# Side-chain replacements in an antibody Fv against GroES

The target is the bacterial co-chaperonin GroES: MKIRPLHDRVIVRRMEEEKTSSGGIVIPDTAAEKPIRGEVVAVGNGKILESGEVRALDVKVGDKVLFGKYSGTDVKVESEELLVMREDDIMAVLEG

The starting Fv, with VH and VL each numbered sequentially: VH: QITLKESGPTLVKPTQTLTLTCTFSGFSLSDDGDGVSWIRQPPGKALEWLASILKKNKQVYNPSLKSRLTVTKDTSKNQVVLTMTNMDPVDTATYYCARVAWGNFAYWGQGTLVTVSS VL: DIQMTQSPSSLSTSVGDRVTITCRASQDVFDHLAWYQQKPGKAPKLLIYDASSLQSGVASRFSGSGSGTDFTFTISSLQPEDVATYFCQQNLKTPDTFGQGTKLEIK

Co-folded model of the target and the binder:
Amino acid sequence: MKIRPLHDRVIVRRMEEEKTSSGGIVIPDTAAEKPIRGEVVAVGNGKILESGEVRALDVKVGDKVLFGKYSGTDVKVESEELLVMREDDIMAVLEG
Amino acid sequence: QITLKESGPTLVKPTQTLTLTCTFSGFSLSDDGDGVSWIRQPPGKALEWLASILKKNKQVYNPSLKSRLTVTKDTSKNQVVLTMTNMDPVDTATYYCARVAWGNFAYWGQGTLVTVSS
Amino acid sequence: DIQMTQSPSSLSTSVGDRVTITCRASQDVFDHLAWYQQKPGKAPKLLIYDASSLQSGVASRFSGSGSGTDFTFTISSLQPEDVATYFCQQNLKTPDTFGQGTKLEIK
């Protein structure tokens, strides 16, 4: 079964790199929510603007992204847990 | 330096609404500040996360209890308030507030036991 | 919800012994796992976060390891003040969930 996100929605898979990329971070007294890492597995056709024009999304399949723990909606596709979220739920694309 | 303290009634009758206040010091609840969570522990049982109020006044709730919970903040008083409706004897527990940081609860109040009985 | 199962449920051992407690998650939580200590009559205290990182101000005899679904908490040399109940917590997915606890006693 394949899931296709509509409009400005994105399908993301949660993931963590090896501990060296996230380990050793000290929780500061003013710390905010720990961001979650994921990989974009599908993107919608774009955001529909007020004009009716469709703006392509700033993320693409394969991008490694950061998002908040409380972002998106969990879906299970066969044996895999995935997230449906809006482009706006994505905080950053990790480059490199 | 960081402290939290729960206050509110210790005895509530079934069907009543529980209101608990968490008063804290040593950190800020500005729109970009720290979060506070409510967690309860029934006697002899596991901890259960109830709700959190996070930066930008984002409120998140345990889905199993969402219809019964409201969490709000008063930044000027350094307070967070939990409201839980339609209390039942199974809701008897020690209620804690805690500072949430990095998804963890590093600082806790002492807790307040709330008994729900006729 | 992600269920957290601890083993053993209780443990009685001697001062100076090595203590090992395990926690199993019903789903992959990567390293989003914390360990707490709760002494009788007190609120929980965070000991370990991100599976293996020691919280500031926590004694070095406490440690954590594992990733994914299987996690281990260790006290290298048990001290009298370590009498407590120990809980694991996953914080990857809402709702946050906790293990049922392991009660640690001294013989």

All structures and effects described here come from comparing computed models of the interface, and none has been measured.

## 1. VH W102Q

Our model suggests that VH W102Q does not affect recognition of the target. In CDR-H3, Trp102 rests against GroES Ile27, Lys34 and Pro35 and makes a backbone hydrogen bond with Ala32. Glutamine instead hydrogen-bonds to the target backbone at Ile27 and Pro28, while its packing and main-chain bond move to Ala31.

Elsewhere, VH Lys58 gains a salt bridge to target Glu33, and VL Asp31 loses its bridge to target Lys34. Gains and losses apparently balance, and the starting design remains the running best.

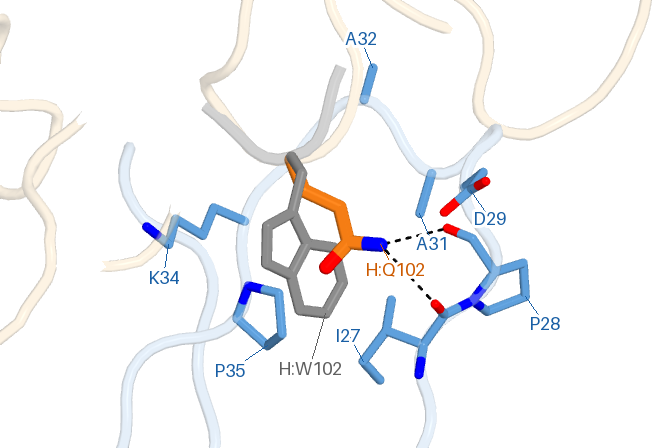
VH W102Q, with the old side chain in gray, the new one in orange, and GroES residues including Ile27, Pro28 and Lys34 in blue. Throughout, dashed lines are the polar contacts of just the one model drawn; the text follows the consensus of the predictions, so the two can differ.

## 2. VH A101E

For the VH A101E variant, the predicted strength of binding grows. Ala101, in CDR-H3, only grazes GroES Ile27, Ala31 and Ala32, and glutamate merely brushes Ala32. No salt bridge appears, and the contacts do not explain the gain. The replacement is carried forward.

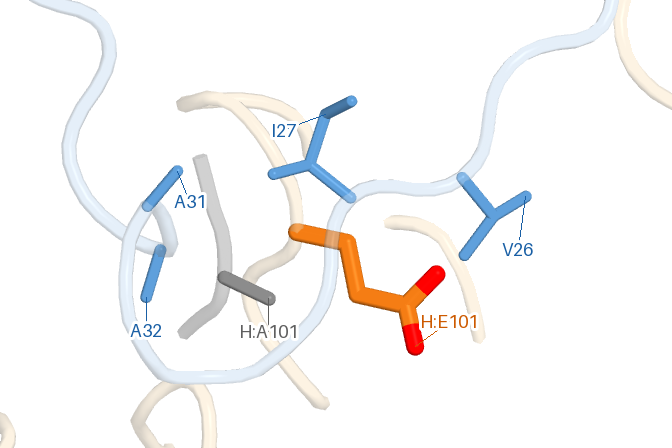
VH A101E beside GroES Ile27, Ala31 and Ala32.

## 3. VL L92T

With VL L92T, the modelled complex seems more loosely bound. Leu92 of CDR-L3 lies against Arg14 and Ile36, both in strands of GroES. Threonine scarcely reaches target Arg14 and Lys69 and loses Ile36, probably because it is too short and polar to cover this surface. Leucine stays.

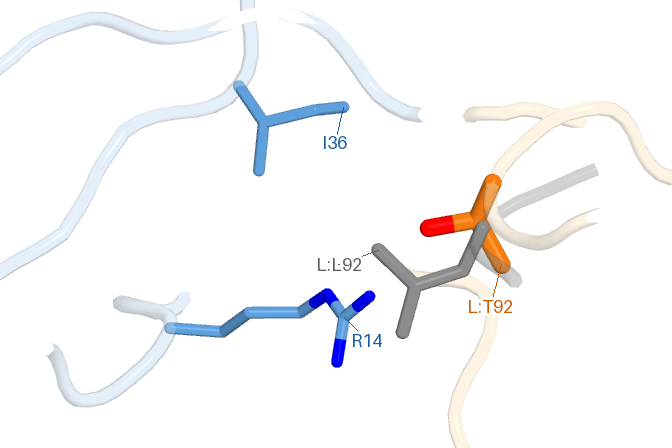
VL L92T with GroES Arg14 and Ile36.

## 4. VL H32F

Our model suggests that VL H32F enhances recognition of the target. His32, in CDR-L1, leans on GroES Lys34. Phenylalanine keeps that contact and extends to Ile36, while VL Asp50 also gains packing against target Lys34. A nonpolar ring plausibly suits the surface formed by the isoleucine and the hydrocarbon stem of the lysine. VL H32F joins VH A101E in the running best.

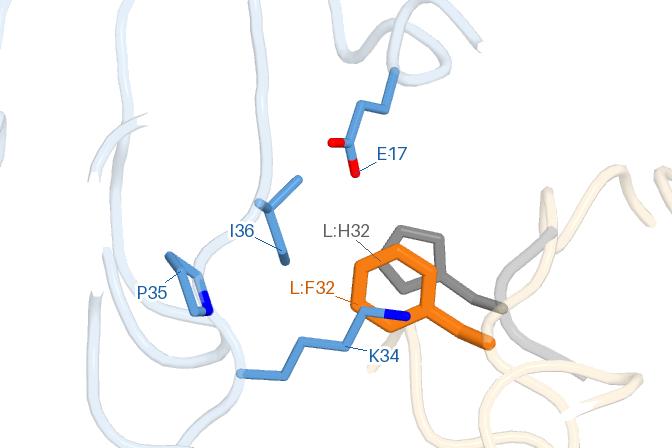
VL H32F near GroES Lys34, Pro35 and Ile36.

## 5. VH L54I

For the VH L54I variant, the computed strength of binding persists. Leu54 of CDR-H2 touches GroES Glu33 and Tyr70, whereas isoleucine retains only Tyr70. VH Trp102 picks up target Glu33, which may compensate, although VL Thr94 slips off target Tyr70. The running best keeps leucine.

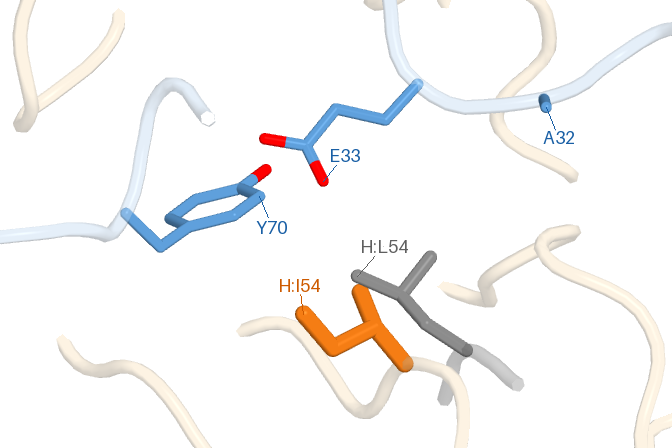
VH L54I alongside GroES Glu33 and Tyr70.

## 6. VL F30I

With VL F30I, the complex is predicted to be more loosely bound. In CDR-L1, Phe30 spans GroES Arg14, Met15 and Glu16, but isoleucine reaches only Glu16. Elsewhere, VL Asn91 gains a backbone hydrogen bond to target Lys69, and VL Thr94 loses target Tyr70. The breadth of the ring seems to matter here, since a smaller hydrophobic group does not substitute for it. Phenylalanine is retained.

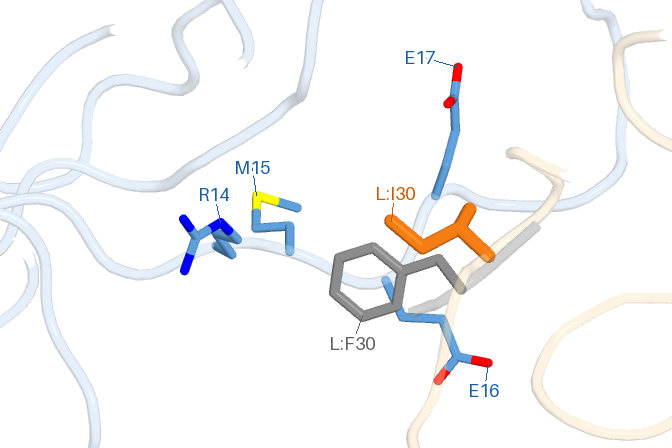
VL F30I next to GroES Arg14, Met15 and Glu16.

## 7. VH W102T

Our model suggests that VH W102T hinders recognition of the target. In the running best, this CDR-H3 tryptophan covers GroES Ile27, Pro28, Asp29, Lys34 and Pro35, with backbone hydrogen bonds to Ala31 and Ala32. Threonine only skims that loop, and a new salt bridge from VL Lys93 to target Asp74 does not make up the difference. Because glutamine is tolerated, the likely problem is insufficient reach. Tryptophan stays.

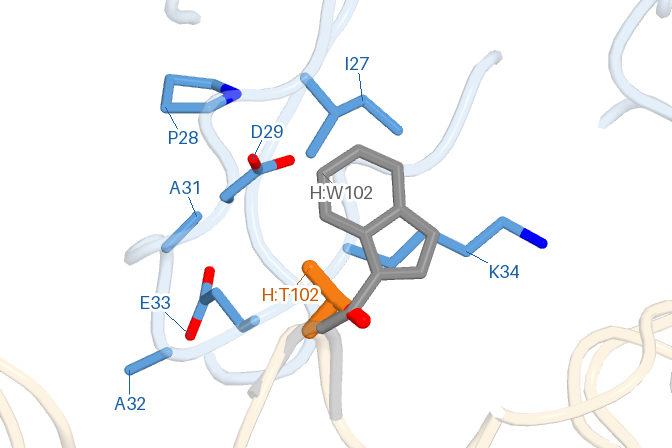
VH W102T with GroES Ile27, Pro28, Asp29 and Lys34.

## 8. VH G33W

For the VH G33W variant, the expected strength of binding holds steady. Gly33 of CDR-H1 forms a backbone hydrogen bond with GroES Ala32. Tryptophan preserves it and adds packing against target Ile27 and Ala31, but VL Asp50 loses its packing against target Lys34. The position evidently has room for a large ring, whose benefit may be offset elsewhere. The replacement is not kept.

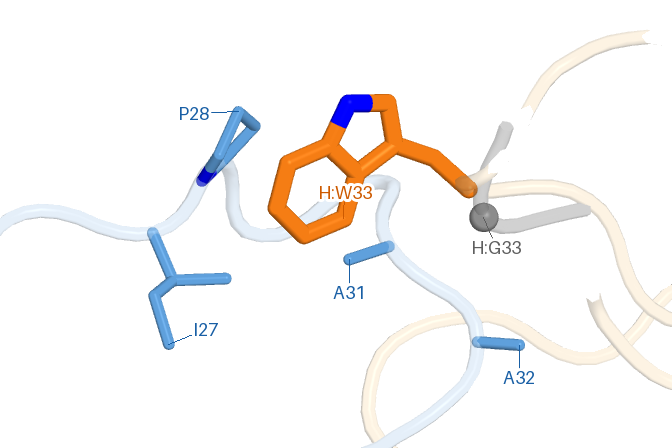
VH G33W near GroES Ile27, Ala31 and Ala32.

## 9. VL L92D

With VL L92D, the computed complex seems more loosely bound. Aspartate exchanges the CDR-L3 leucine's packing against GroES Arg14 and Ile36 for a salt bridge to Arg14. Its neighbor, VL Lys93, loses both its packing against that arginine and its salt bridge to target Glu81. The new ion pair probably cannot repay these losses and the cost of stripping water from a carboxylate. The running best is unchanged.

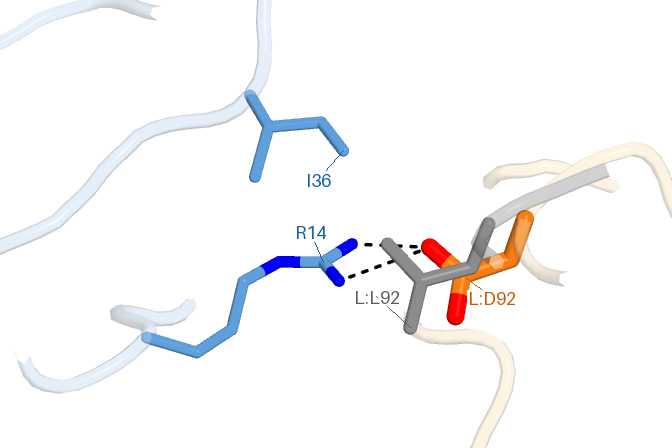
VL L92D beside GroES Arg14 and Ile36.

## 10. VL L92F

Our model suggests that VL L92F impairs recognition of the target. Like leucine, phenylalanine contacts GroES Arg14 and Ile36. However, VL Phe30 and VL Lys93 both lose their packing against the arginine, even as the lysine gains a salt bridge to target Asp74. The larger ring may crowd its neighbors, so a residue's own contacts are not the whole story. Leucine is retained.

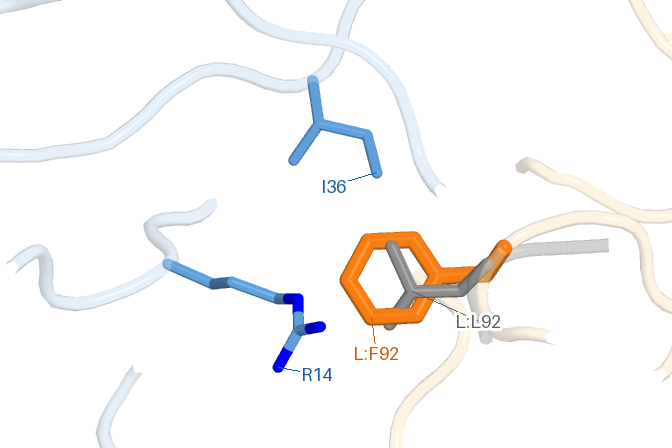
VL L92F alongside GroES Arg14 and Ile36.

## 11. VH V60T

For the VH V60T variant, the predicted strength of binding shrinks. Val60, in CDR-H2, sits against GroES Tyr70, and so does threonine, so the contacts alone give no explanation. The side chains have similar shapes, which suggests that a hydroxyl suits this spot beside the aromatic ring less well than a methyl group. Valine stays.

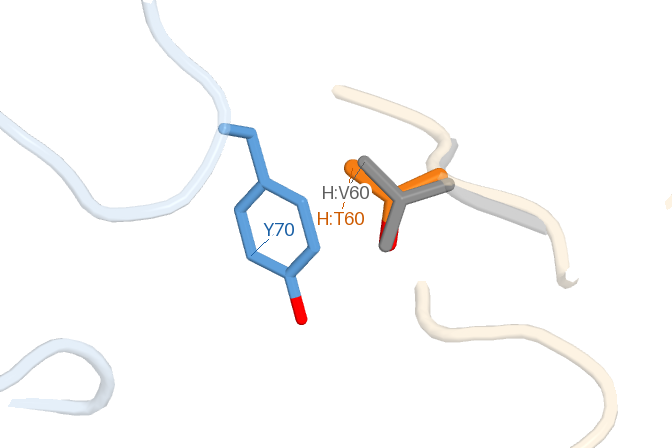
VH V60T with GroES Tyr70.

## 12. VH G35I

With VH G35I, the modelled complex seems more tightly bound. Gly35 of CDR-H1 has only a glancing contact with GroES Ala32, whereas isoleucine settles against Ala32 and Glu33. In addition, VH Trp102 gains packing against target Glu33, and the framework residue VL Tyr49 against target Asp29. The new side chain probably fills a gap and helps seat the target loop. It joins VH A101E and VL H32F in the running best.

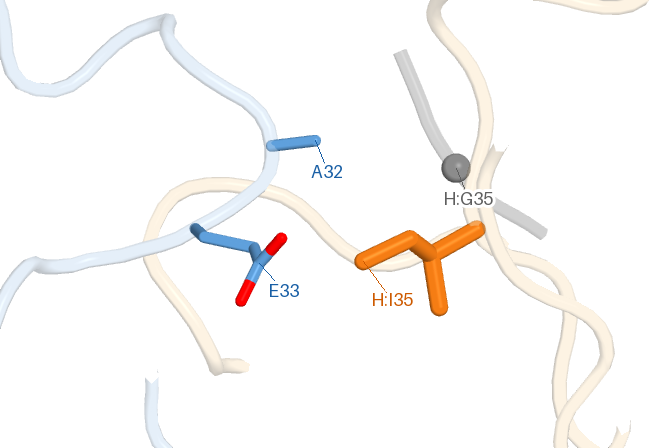
VH G35I next to GroES Ala32 and Glu33.

## 13. VH V100F

Our model suggests that VH V100F hinders recognition of the target. Val100, in CDR-H3, hardly meets GroES Ala32, while phenylalanine reaches across to pack against Tyr70. This added contact does not explain the decline, although the bulky ring might strain the antibody loop. The running best keeps valine.

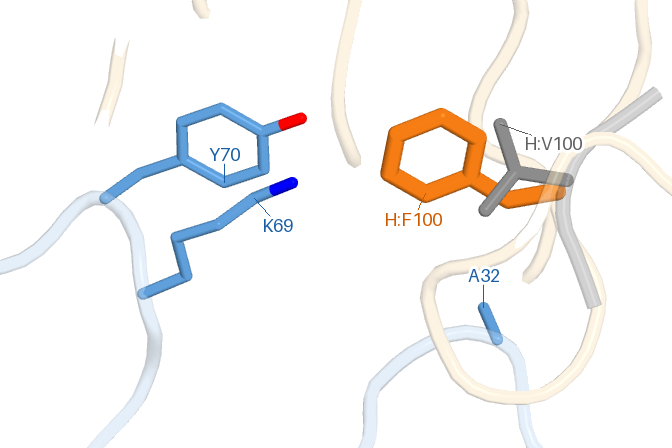
VH V100F near GroES Ala32, Lys69 and Tyr70.

## 14. VH I35Q

For the VH I35Q variant, the modelled strength of binding persists. The CDR-H1 isoleucine's packing against GroES Ala32 and Glu33 gives way to a hydrogen bond between glutamine and target Tyr70. A polar interaction can apparently stand in for a nonpolar one here, provided the side chain reaches the target. Isoleucine remains in place.

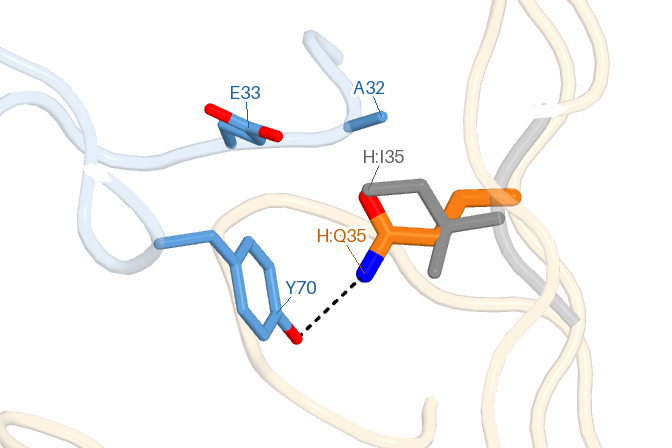
VH I35Q with GroES Ala32, Glu33 and Tyr70.

## 15. VL L92I

With VL L92I, the predicted complex seems just as tightly bound. Isoleucine reproduces the CDR-L3 leucine's contacts with GroES Arg14 and Ile36 and leaves those of its neighbors intact. Set beside threonine, aspartate and phenylalanine, this result points to a preference for an aliphatic group of about leucine's size. The running best is unchanged.

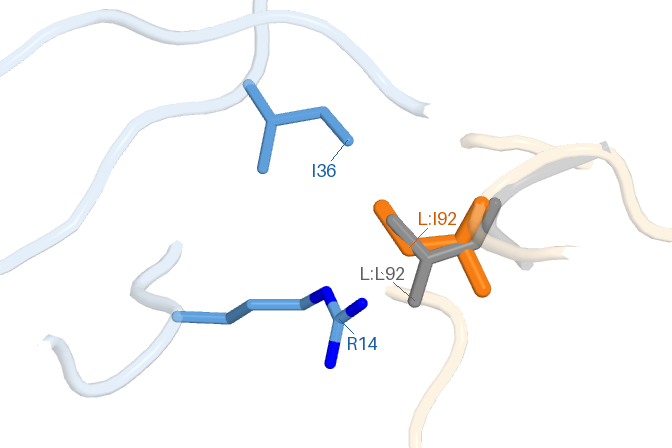
VL L92I next to GroES Arg14 and Ile36.

## 16. VH E101L

Our model suggests that VH E101L leaves recognition of the target about the same. In the running best, Glu101 of CDR-H3 now rests against GroES Thr30, whereas leucine lightly brushes Thr30, Ala31 and Ala32. The negative charge therefore seems dispensable. The earlier gain over alanine may reflect side-chain size, though the contacts do not establish this. Glutamate is kept.

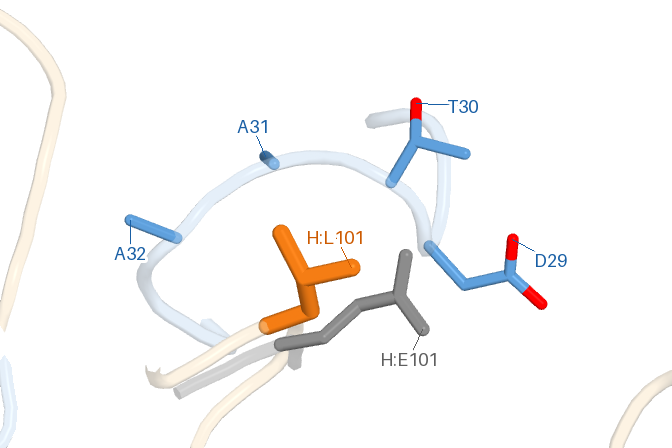
VH E101L beside GroES Thr30, Ala31 and Ala32.

## The final design and what GroES wants from a binder

The overall best design carries VH G35I, VH A101E and VL H32F: VH: QITLKESGPTLVKPTQTLTLTCTFSGFSLSDDGDIVSWIRQPPGKALEWLASILKKNKQVYNPSLKSRLTVTKDTSKNQVVLTMTNMDPVDTATYYCARVEWGNFAYWGQGTLVTVSS VL: DIQMTQSPSSLSTSVGDRVTITCRASQDVFDFLAWYQQKPGKAPKLLIYDASSLQSGVASRFSGSGSGTDFTFTISSLQPEDVATYFCQQNLKTPDTFGQGTKLEIK

It is predicted to bind far better than the starting Fv, although confidence in the modelled interface is only moderate.

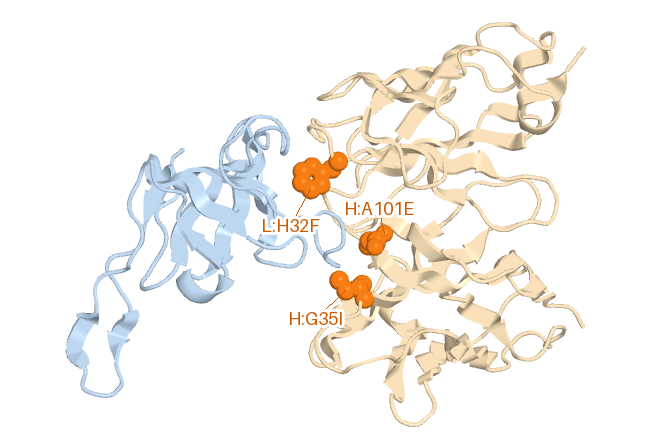
The whole final complex, with GroES in pale blue, the Fv in pale orange and the side chains that differ from the start as orange spheres.

The predictions favor a binder that closely follows the GroES loop from Ile27 to Pro35. VH Trp102 covers much of this loop, and it and VH Gly103 hydrogen-bond to the target backbone. VH position 102 appears to need reach, which tryptophan or glutamine supplies. Side chains of some size are also favored at VH position 35 (isoleucine or glutamine) and VH position 101 (glutamate or leucine).

Around target Arg14 and Ile36, the models favor nonpolar groups of particular shapes: phenylalanine at VL positions 30 and 32, and leucine or isoleucine at VL position 92. Target Tyr70 suits valine at VH position 60 and leucine or isoleucine at VH position 54. Salt bridges link VL Asp31 and Asp50 to target Lys34, VL Asp96 to target Lys69, and VL Lys93 to target Glu81, although no variant tests them directly.

The predictions argue against threonine at VH positions 60 and 102, isoleucine in place of the ring at VL position 30, short polar or acidic groups at VL position 92, and phenylalanine at VL position 92 or VH position 100. On the whole, they favor extending the packing where there is room while preserving the contacts of neighboring residues.